# Tuning a minibinder against the thioesterase PaaI

PaaI is a hydroxyphenylacetyl-CoA thioesterase from the bacterial group Pseudomonadota. The site of interest is a stretch of beta sheet and its adjoining loops, where nonpolar side chains lie among polar and charged ones.

The target sequence, which may be one domain of the protein: MNDVAERVKGLAARDPFVTLLGAQCVEAGPGMAVVRMTVGEQHMNFNGTCHGGVIFSLADTAFGLASNSHGRLAAAIDAHIGFTAPARAGESLTASARELNRSNRIGTYRVDVRRDDDGLVAAFTGTVYITGREHS

The starting design, a 65-residue minibinder: SATLTFESEFEDEDSTVYKFKFEFSNGDWAILIIVVDDDGNYEMVLALYDKDNNLLDLIYAEYRK

This is the structural model for those sequences.
Amino acid sequence: MNDVAERVKGLAARDPFVTLLGAQCVEAGPGMAVVRMTVGEQHMNFNGTCHGGVIFSLADTAFGLASNSHGRLAAAIDAHIGFTAPARAGESLTASARELNRSNRIGTYRVDVRRDDDGLVAAFTGTVYITGREHS
Amino acid sequence: SATLTFESEFEDEDSTVYKFKFEFSNGDWAILIIVVDDDGNYEMVLALYDKDNNLLDLIYAEYRK
Repeated sequence: MNDVAERVKGLAARDPFVTLLGAQCVEAGPGMAVVRMTVGEQHMNFNGTCHGGVIFSLADTAFGLASNSHGRLAAAIDAHIGFTAPARAGESLTASARELNRSNRIGTYRVDVRRDDDGLVAAFTGTVYITGREHS
Repeated sequence: SATLTFESEFEDEDSTVYKFKFEFSNGDWAILIIVVDDDGNYEMVLALYDKDNNLLDLIYAEYRK
């Protein structure tokens, strides 16, 4: 059993924003996290597609879990997203975060957001500052 | 040609974090993050992006006294 996976999934389960988003961490490990959601009516923009802010929030959730998976508190200092395709009501989205680089004080992560047909909806890159504090 | 912009600075207990943005005439751009501790050691990351925000390159460097 992967102790990191249990701890990271616990962080996600206790996150009120993750709950509000309707997202769930389905896989986690050192420097990685996979978060899934289903696009509902509450996620729509005025054009009838999934709000870009929701897609960003899903990617950001996976980024936060992956960057905090090592036991030290890490805070986002930079994040960027490129949108490549829309998402529509009823579709499931999967955000897969992976660690590109982690040093003593800086970590950089990539998150791809994909539909179930493997279509890329967005590509997200985030950078954290790694504090000296540890998670309890 | 390139334009360099200071974006932000903040302090943590033993370090200061700086962020800079480069914008290039072809639409590419980059973020430079530098973490400097109280002893003058530093770490830095340069993340290069294209005009569509795709990550093109990631360069890490550090200096220790």

Nothing here is measured: both the structures and the effects of mutations are computed predictions.

In the starting model, the binder lays a five-stranded sheet across the site. Its first two strands meet the target around I77, D78 and Y129, its third runs from H80 to R105, and its fourth and fifth reach S103, I106 and L100. Each variant is made by a script from the running best and then compared with it.

## The chain ends and the fourth strand

The K65N variant's predicted affinity for the target is maintained. The binder's last residue makes no lasting contact with PaaI as either lysine or asparagine, so its charge apparently contributes little. The starting design remains the running best.

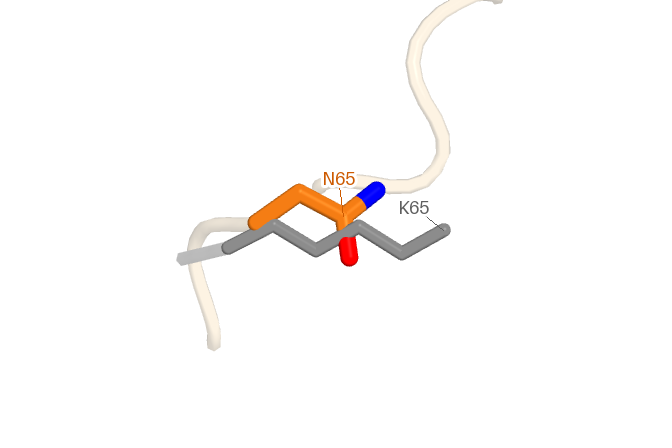
K65N, with the old side chain in gray and the new one in orange; target residues are blue in close-ups, but none is near enough to appear here. These views use one predicted model apiece and draw its polar contacts as dashes; some don't hold up in repeat predictions, and the text doesn't count them.

Relative to the running best, S1G does not alter the modelled association. Neither serine nor glycine at the binder's first position settles against the target, and the mutation is not kept.

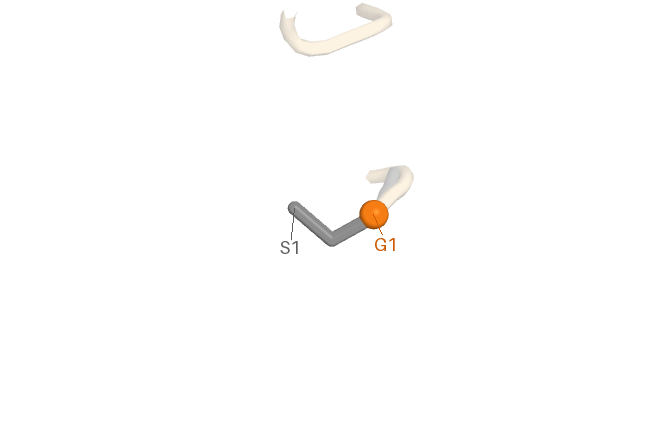
S1G, with no target residue close enough to be drawn.

Together, M44R and R64E seem to hurt predicted binding. Binder position 44, on the fourth strand, only grazes the target's I106 before and after. Position 64 gives up a marginal contact with the target's N104, while the binder's Y60 gains one with N101. These small shifts do not explain the decline, and the pair is dropped.

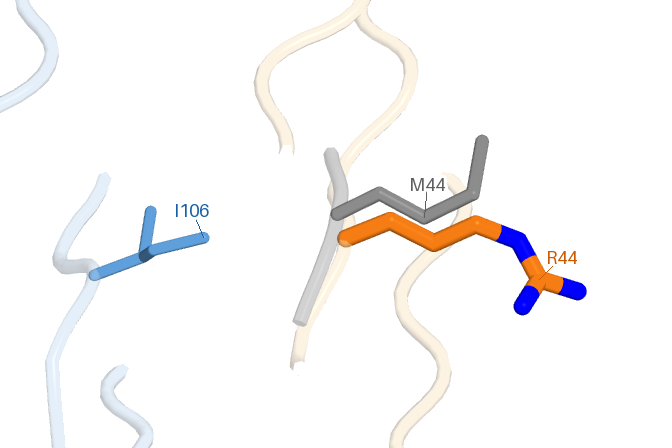
M44R beside the target's I106.

## The fifth strand and the middle of the sheet

With N54M and L58Y, the binder's computed hold on the target is tighter. In the loop before the fifth strand, N54 has no regular partner, whereas methionine reaches the target's A123. On the strand itself, L58 rests against the target's L100 and T108. Tyrosine keeps L100, trades T108 for N101 and adds a hydrogen bond to the L100 backbone, which a leucine side chain cannot make. Either mutation could be responsible, and both enter the new running best.

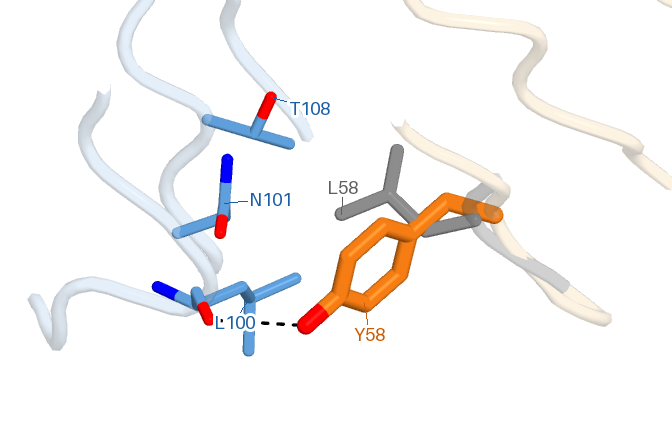
L58Y with the target's L100, N101 and T108.

K19W with V35Q is predicted to render the binder far less potent at binding the target. In the running best, K19 forms a salt bridge with the target's D78 and a hydrogen bond to the backbone of I77, while V35 nestles among the target's R105, I106 and Y129. The variant cannot be placed reliably on PaaI, so its contacts are unknown. Tryptophan cannot supply the salt bridge, and glutamine is longer and more polar than valine, so either might do the damage. Neither is kept.

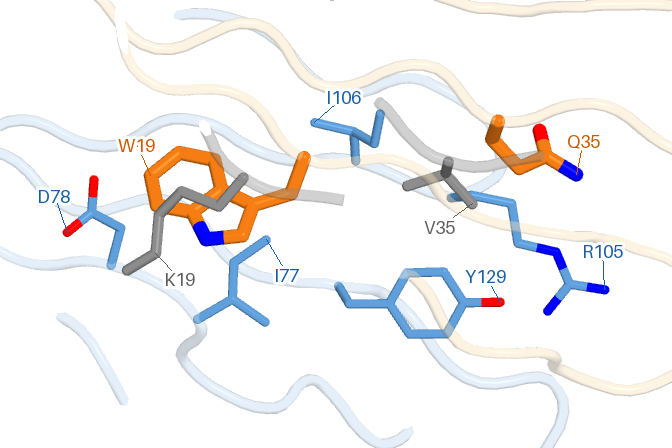
V35Q and K19W with the target's I77, D78, R105, I106 and Y129.

## Around the target's R105 and Y129

D14N leaves the binder likely on par with the running best in predicted binding. The loop aspartate forms a salt bridge with the target's R105, and asparagine loses it without finding another partner. A charge pair on a loop may be worth little when water competes for both sides. D14 stays.

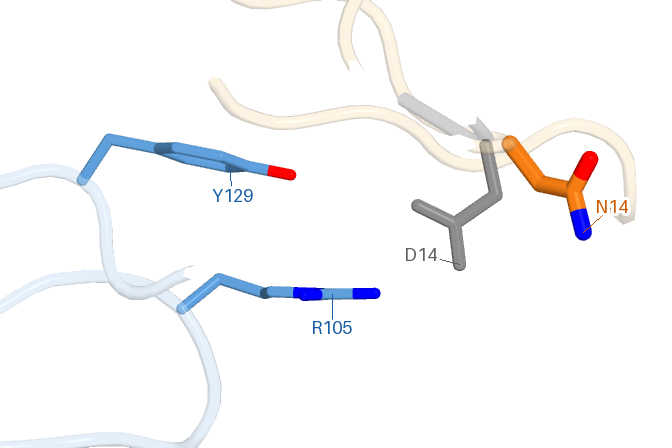
D14N near the target's R105 and Y129.

The S15D variant's predicted affinity increases. Serine at this position on the binder's second strand simply lies against the target's Y129. Aspartate keeps that contact, hydrogen bonds to the tyrosine and meets R105 in a salt bridge, while the binder's D14 loses its own bridge to that arginine. Position 15 seems the better place for the interaction, perhaps because one side chain can engage both target residues. S15D is carried forward.

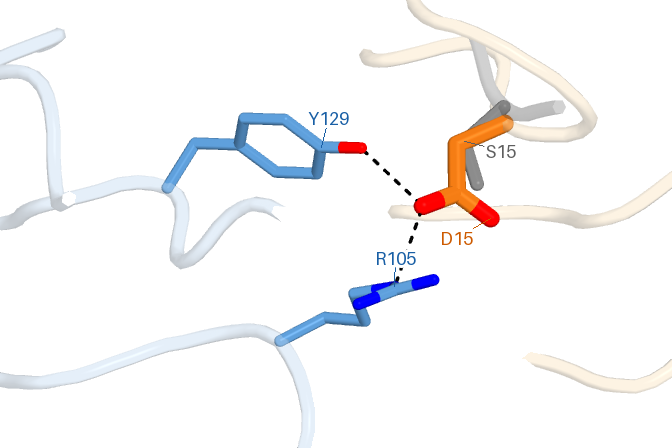
S15D with the target's R105 and Y129.

Relative to the running best, V35E greatly weakens the modelled association. Valine on the binder's third strand fits against the target's R105, I106 and Y129; with glutamate, no trustworthy bound arrangement emerges. An acid near R105 may look attractive, but this spot probably calls for a compact nonpolar group, since burying a carboxylate means stripping away its water. That reading also fits the earlier variant containing V35Q. Valine stays.

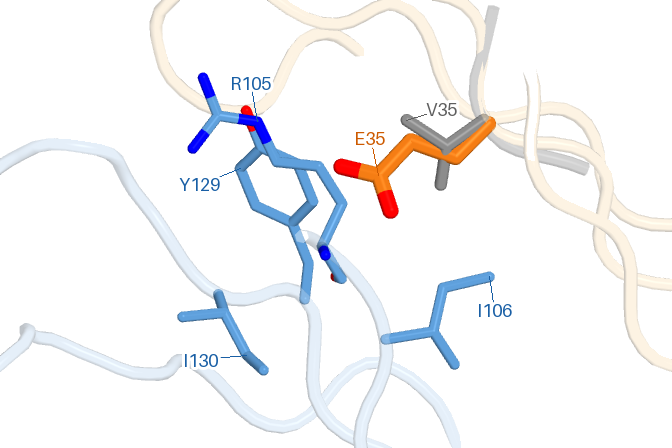
V35E, laid onto the earlier design's pose, with the target's R105, I106, Y129 and I130.

## The center and flanks of the interface

The combination of I33F and M54N appears to hurt predicted binding. On the third strand, I33 contacts the target's I77 and T127, and phenylalanine keeps both while also reaching D78. Returning position 54 to asparagine removes the contact with the target's A123. The ring may be too bulky, the methionine may be missed, or both. The running best is unchanged.

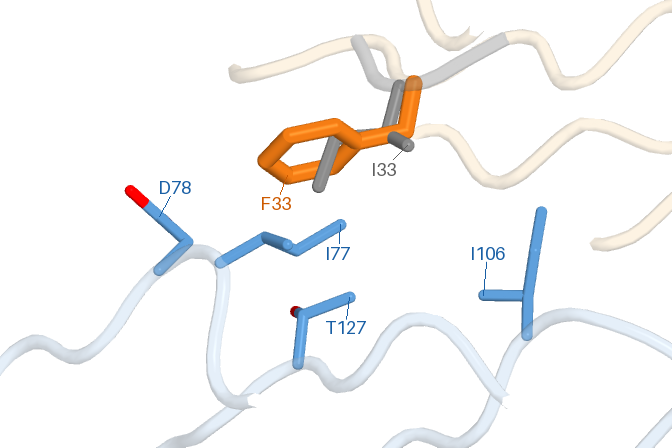
I33F among the target's I77, D78, I106 and T127.

After D12I and Y58S, the binder's computed hold is neither tighter nor looser. Isoleucine on the first strand still leans on the target's Y129, but lacks aspartate's hydrogen bond to it and salt bridge to R133. The binder's E13 also leaves R133, taking up a hydrogen bond to Y129 and touching T131, while F10 and V17 lose contact with Y129. On the other flank, serine gives up tyrosine's contacts with the target's L100 and N101.

Y58 may therefore be dispensable, unless the rearrangement around position 12 offsets its loss. Neither mutation is adopted.

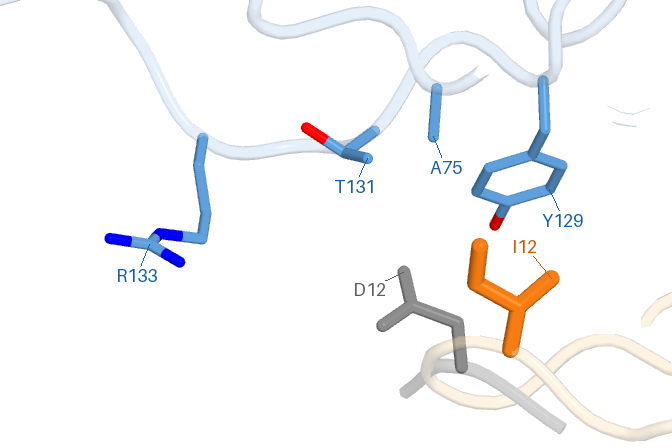
D12I with the target's A75, Y129, T131 and R133.

## The target's S103 loop and H80 strand

E43D with R64M is expected to leave the binder about equally potent at binding PaaI. On the fourth strand, E43 hydrogen bonds to the target's S103 and the backbone of R105, and lies against R105 and I106. Aspartate preserves all this, adding a hydrogen bond to the N104 backbone and a salt bridge with R105. The binder's Y60 gains contacts with N101, I106 and T108, while position 64 loses its faint touch on N104. The richer network brings no evident benefit, and the pair is set aside.

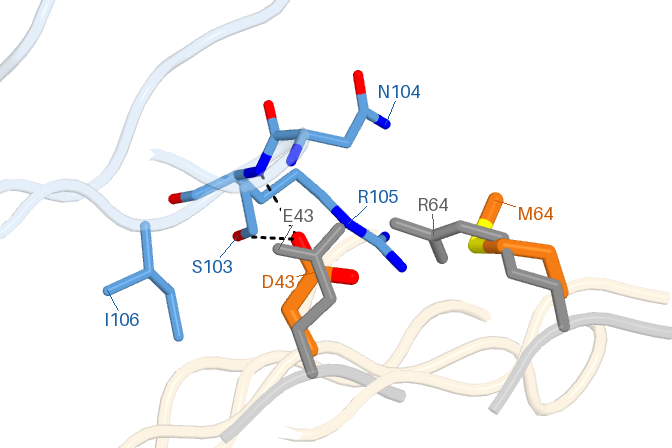
E43D and R64M with the target's S103, N104, R105 and I106.

With I31N and L55K, the binder is predicted to be far looser than the running best. I31, on the third strand, rests on the target's D78, and asparagine instead hydrogen bonds to D78 and H80. The loop residue L55 covers the target's T125, which lysine leaves. Nearby, the binder's N53 loses its hydrogen bond to the I81 backbone, although M54 picks up the target's T84 and R110, and L56 reaches L100. The new contacts plausibly fail to repay the lost nonpolar packing, but the two mutations cannot be separated. Both are discarded.

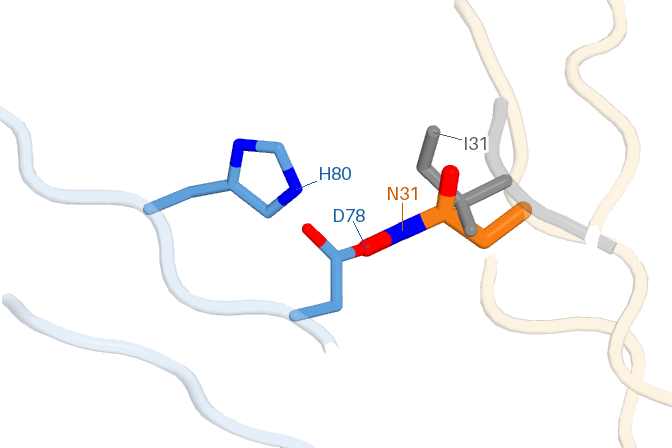
I31N with the target's D78 and H80.

The predicted affinity of the variant carrying D15H and N53T is maintained. Histidine still touches the target's R105 but loses the salt bridge and the contacts with Y129. Threonine replaces the hydrogen bond to the target's I81 backbone with packing against H80 and I81. Elsewhere, the binder's I31 gains H80, M54 gains G82 and T84, and Y58 slips off N101. Since S15D helps on its own, gains here may balance a loss at position 15, or histidine may be an adequate substitute. D15 and N53 stay.

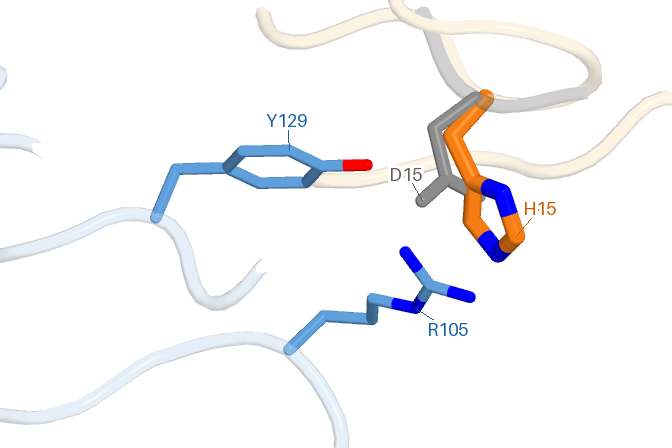
D15H with the target's R105 and Y129.

Relative to the running best, E43K sharply weakens the computed association. Lysine touches the target's S103 and N104 and hydrogen bonds to N104, but glutamate's bonds to S103 and the R105 backbone disappear. The binder's D15 also stops packing against R105. Both acids work at position 43, which suggests that this target loop suits a negatively charged hydrogen bond acceptor. Lysine is a donor and brings positive charge close to an arginine. E43 is retained.

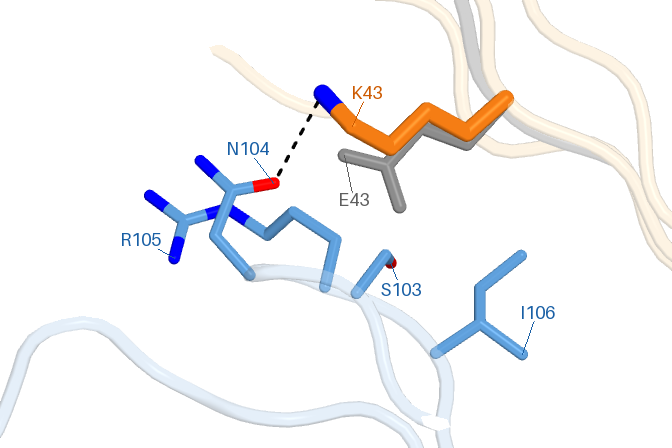
E43K with the target's S103, N104, R105 and I106.

W29F together with V45I seems to help predicted binding. On the third strand, phenylalanine lies against the target's H80 as tryptophan does. On the fourth, isoleucine keeps valine's contact with the target's I106 and, being one carbon larger, also reaches T108. The binder's I31 gains H80, and M54 gains G82. A closer fit between the sheets is a reasonable explanation, though neither mutation can be credited alone. Both join the running best.

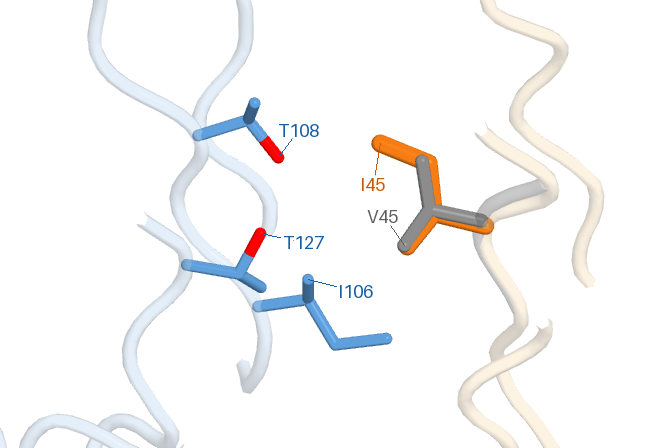
V45I with the target's I106, T108 and T127.

With R64N, the binder's modelled hold is essentially unchanged. Arginine near the chain's end only brushes the target's N104, and asparagine has no persistent partner, so there seems to be little to lose. The mutation is not kept.

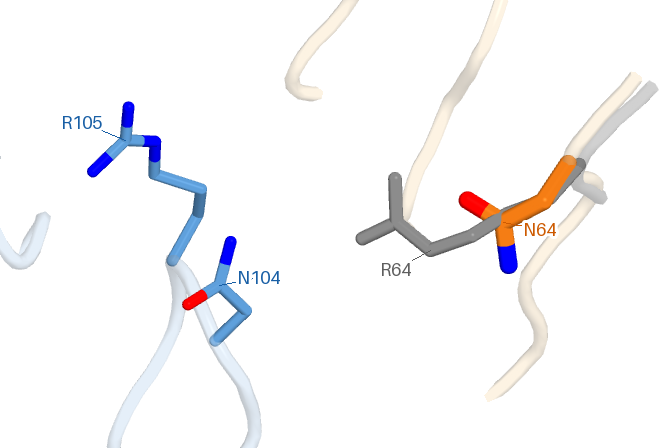
R64N near the target's N104 and R105.

## The whole interface

The best design overall carries S15D, W29F, V45I, N54M and L58Y. It is predicted to bind far better than the starting design, and its interface is modelled with confidence.

Its sequence: SATLTFESEFEDEDDTVYKFKFEFSNGDFAILIIVVDDDGNYEMILALYDKDNMLLDYIYAEYRK

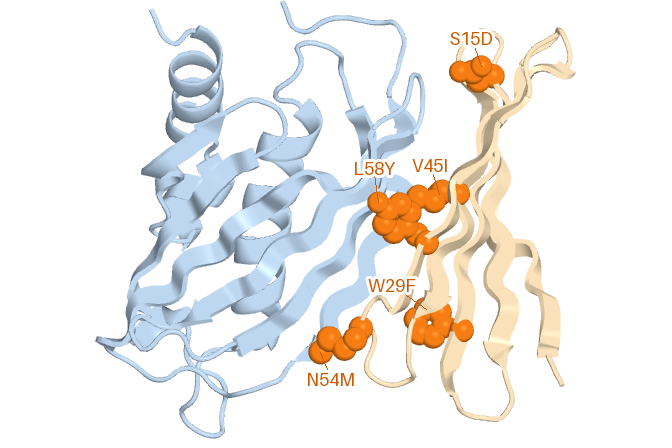
The whole final complex, with the target in pale blue, the binder in pale orange and the side chains that differ from the start as orange spheres.

The predictions favor a binder with a nonpolar center: I31, I33, V35 and I45 cover the target from D78 and I77 across to I106 and Y129. The evidence is clearest for a compact hydrophobic residue at position 35. Beside this center, the binder's aromatic F29 and Y49 meet the target's H80, and its M54 and L55 cover G82, A123 and T125. Support for these choices comes from paired mutations or, for Y49, from the model alone.

Around the center, the predictions favor well-placed charges. Binder position 43 takes either acid against the target's S103 to R105 loop, and aspartate outperforms serine at position 15, beside R105 and Y129. The binder's K19 complements the target's D78, although its contribution is never isolated. Positions 1, 14 and 65 look tolerant, and 12, 58 and 64 may be too.

The changes to avoid, by these predictions, are an acid at position 35, a positive charge at position 43, and polar replacements for I31 and L55 together. The favored binder keeps its nonpolar center intact and places its acids at the rim, facing the target's R105.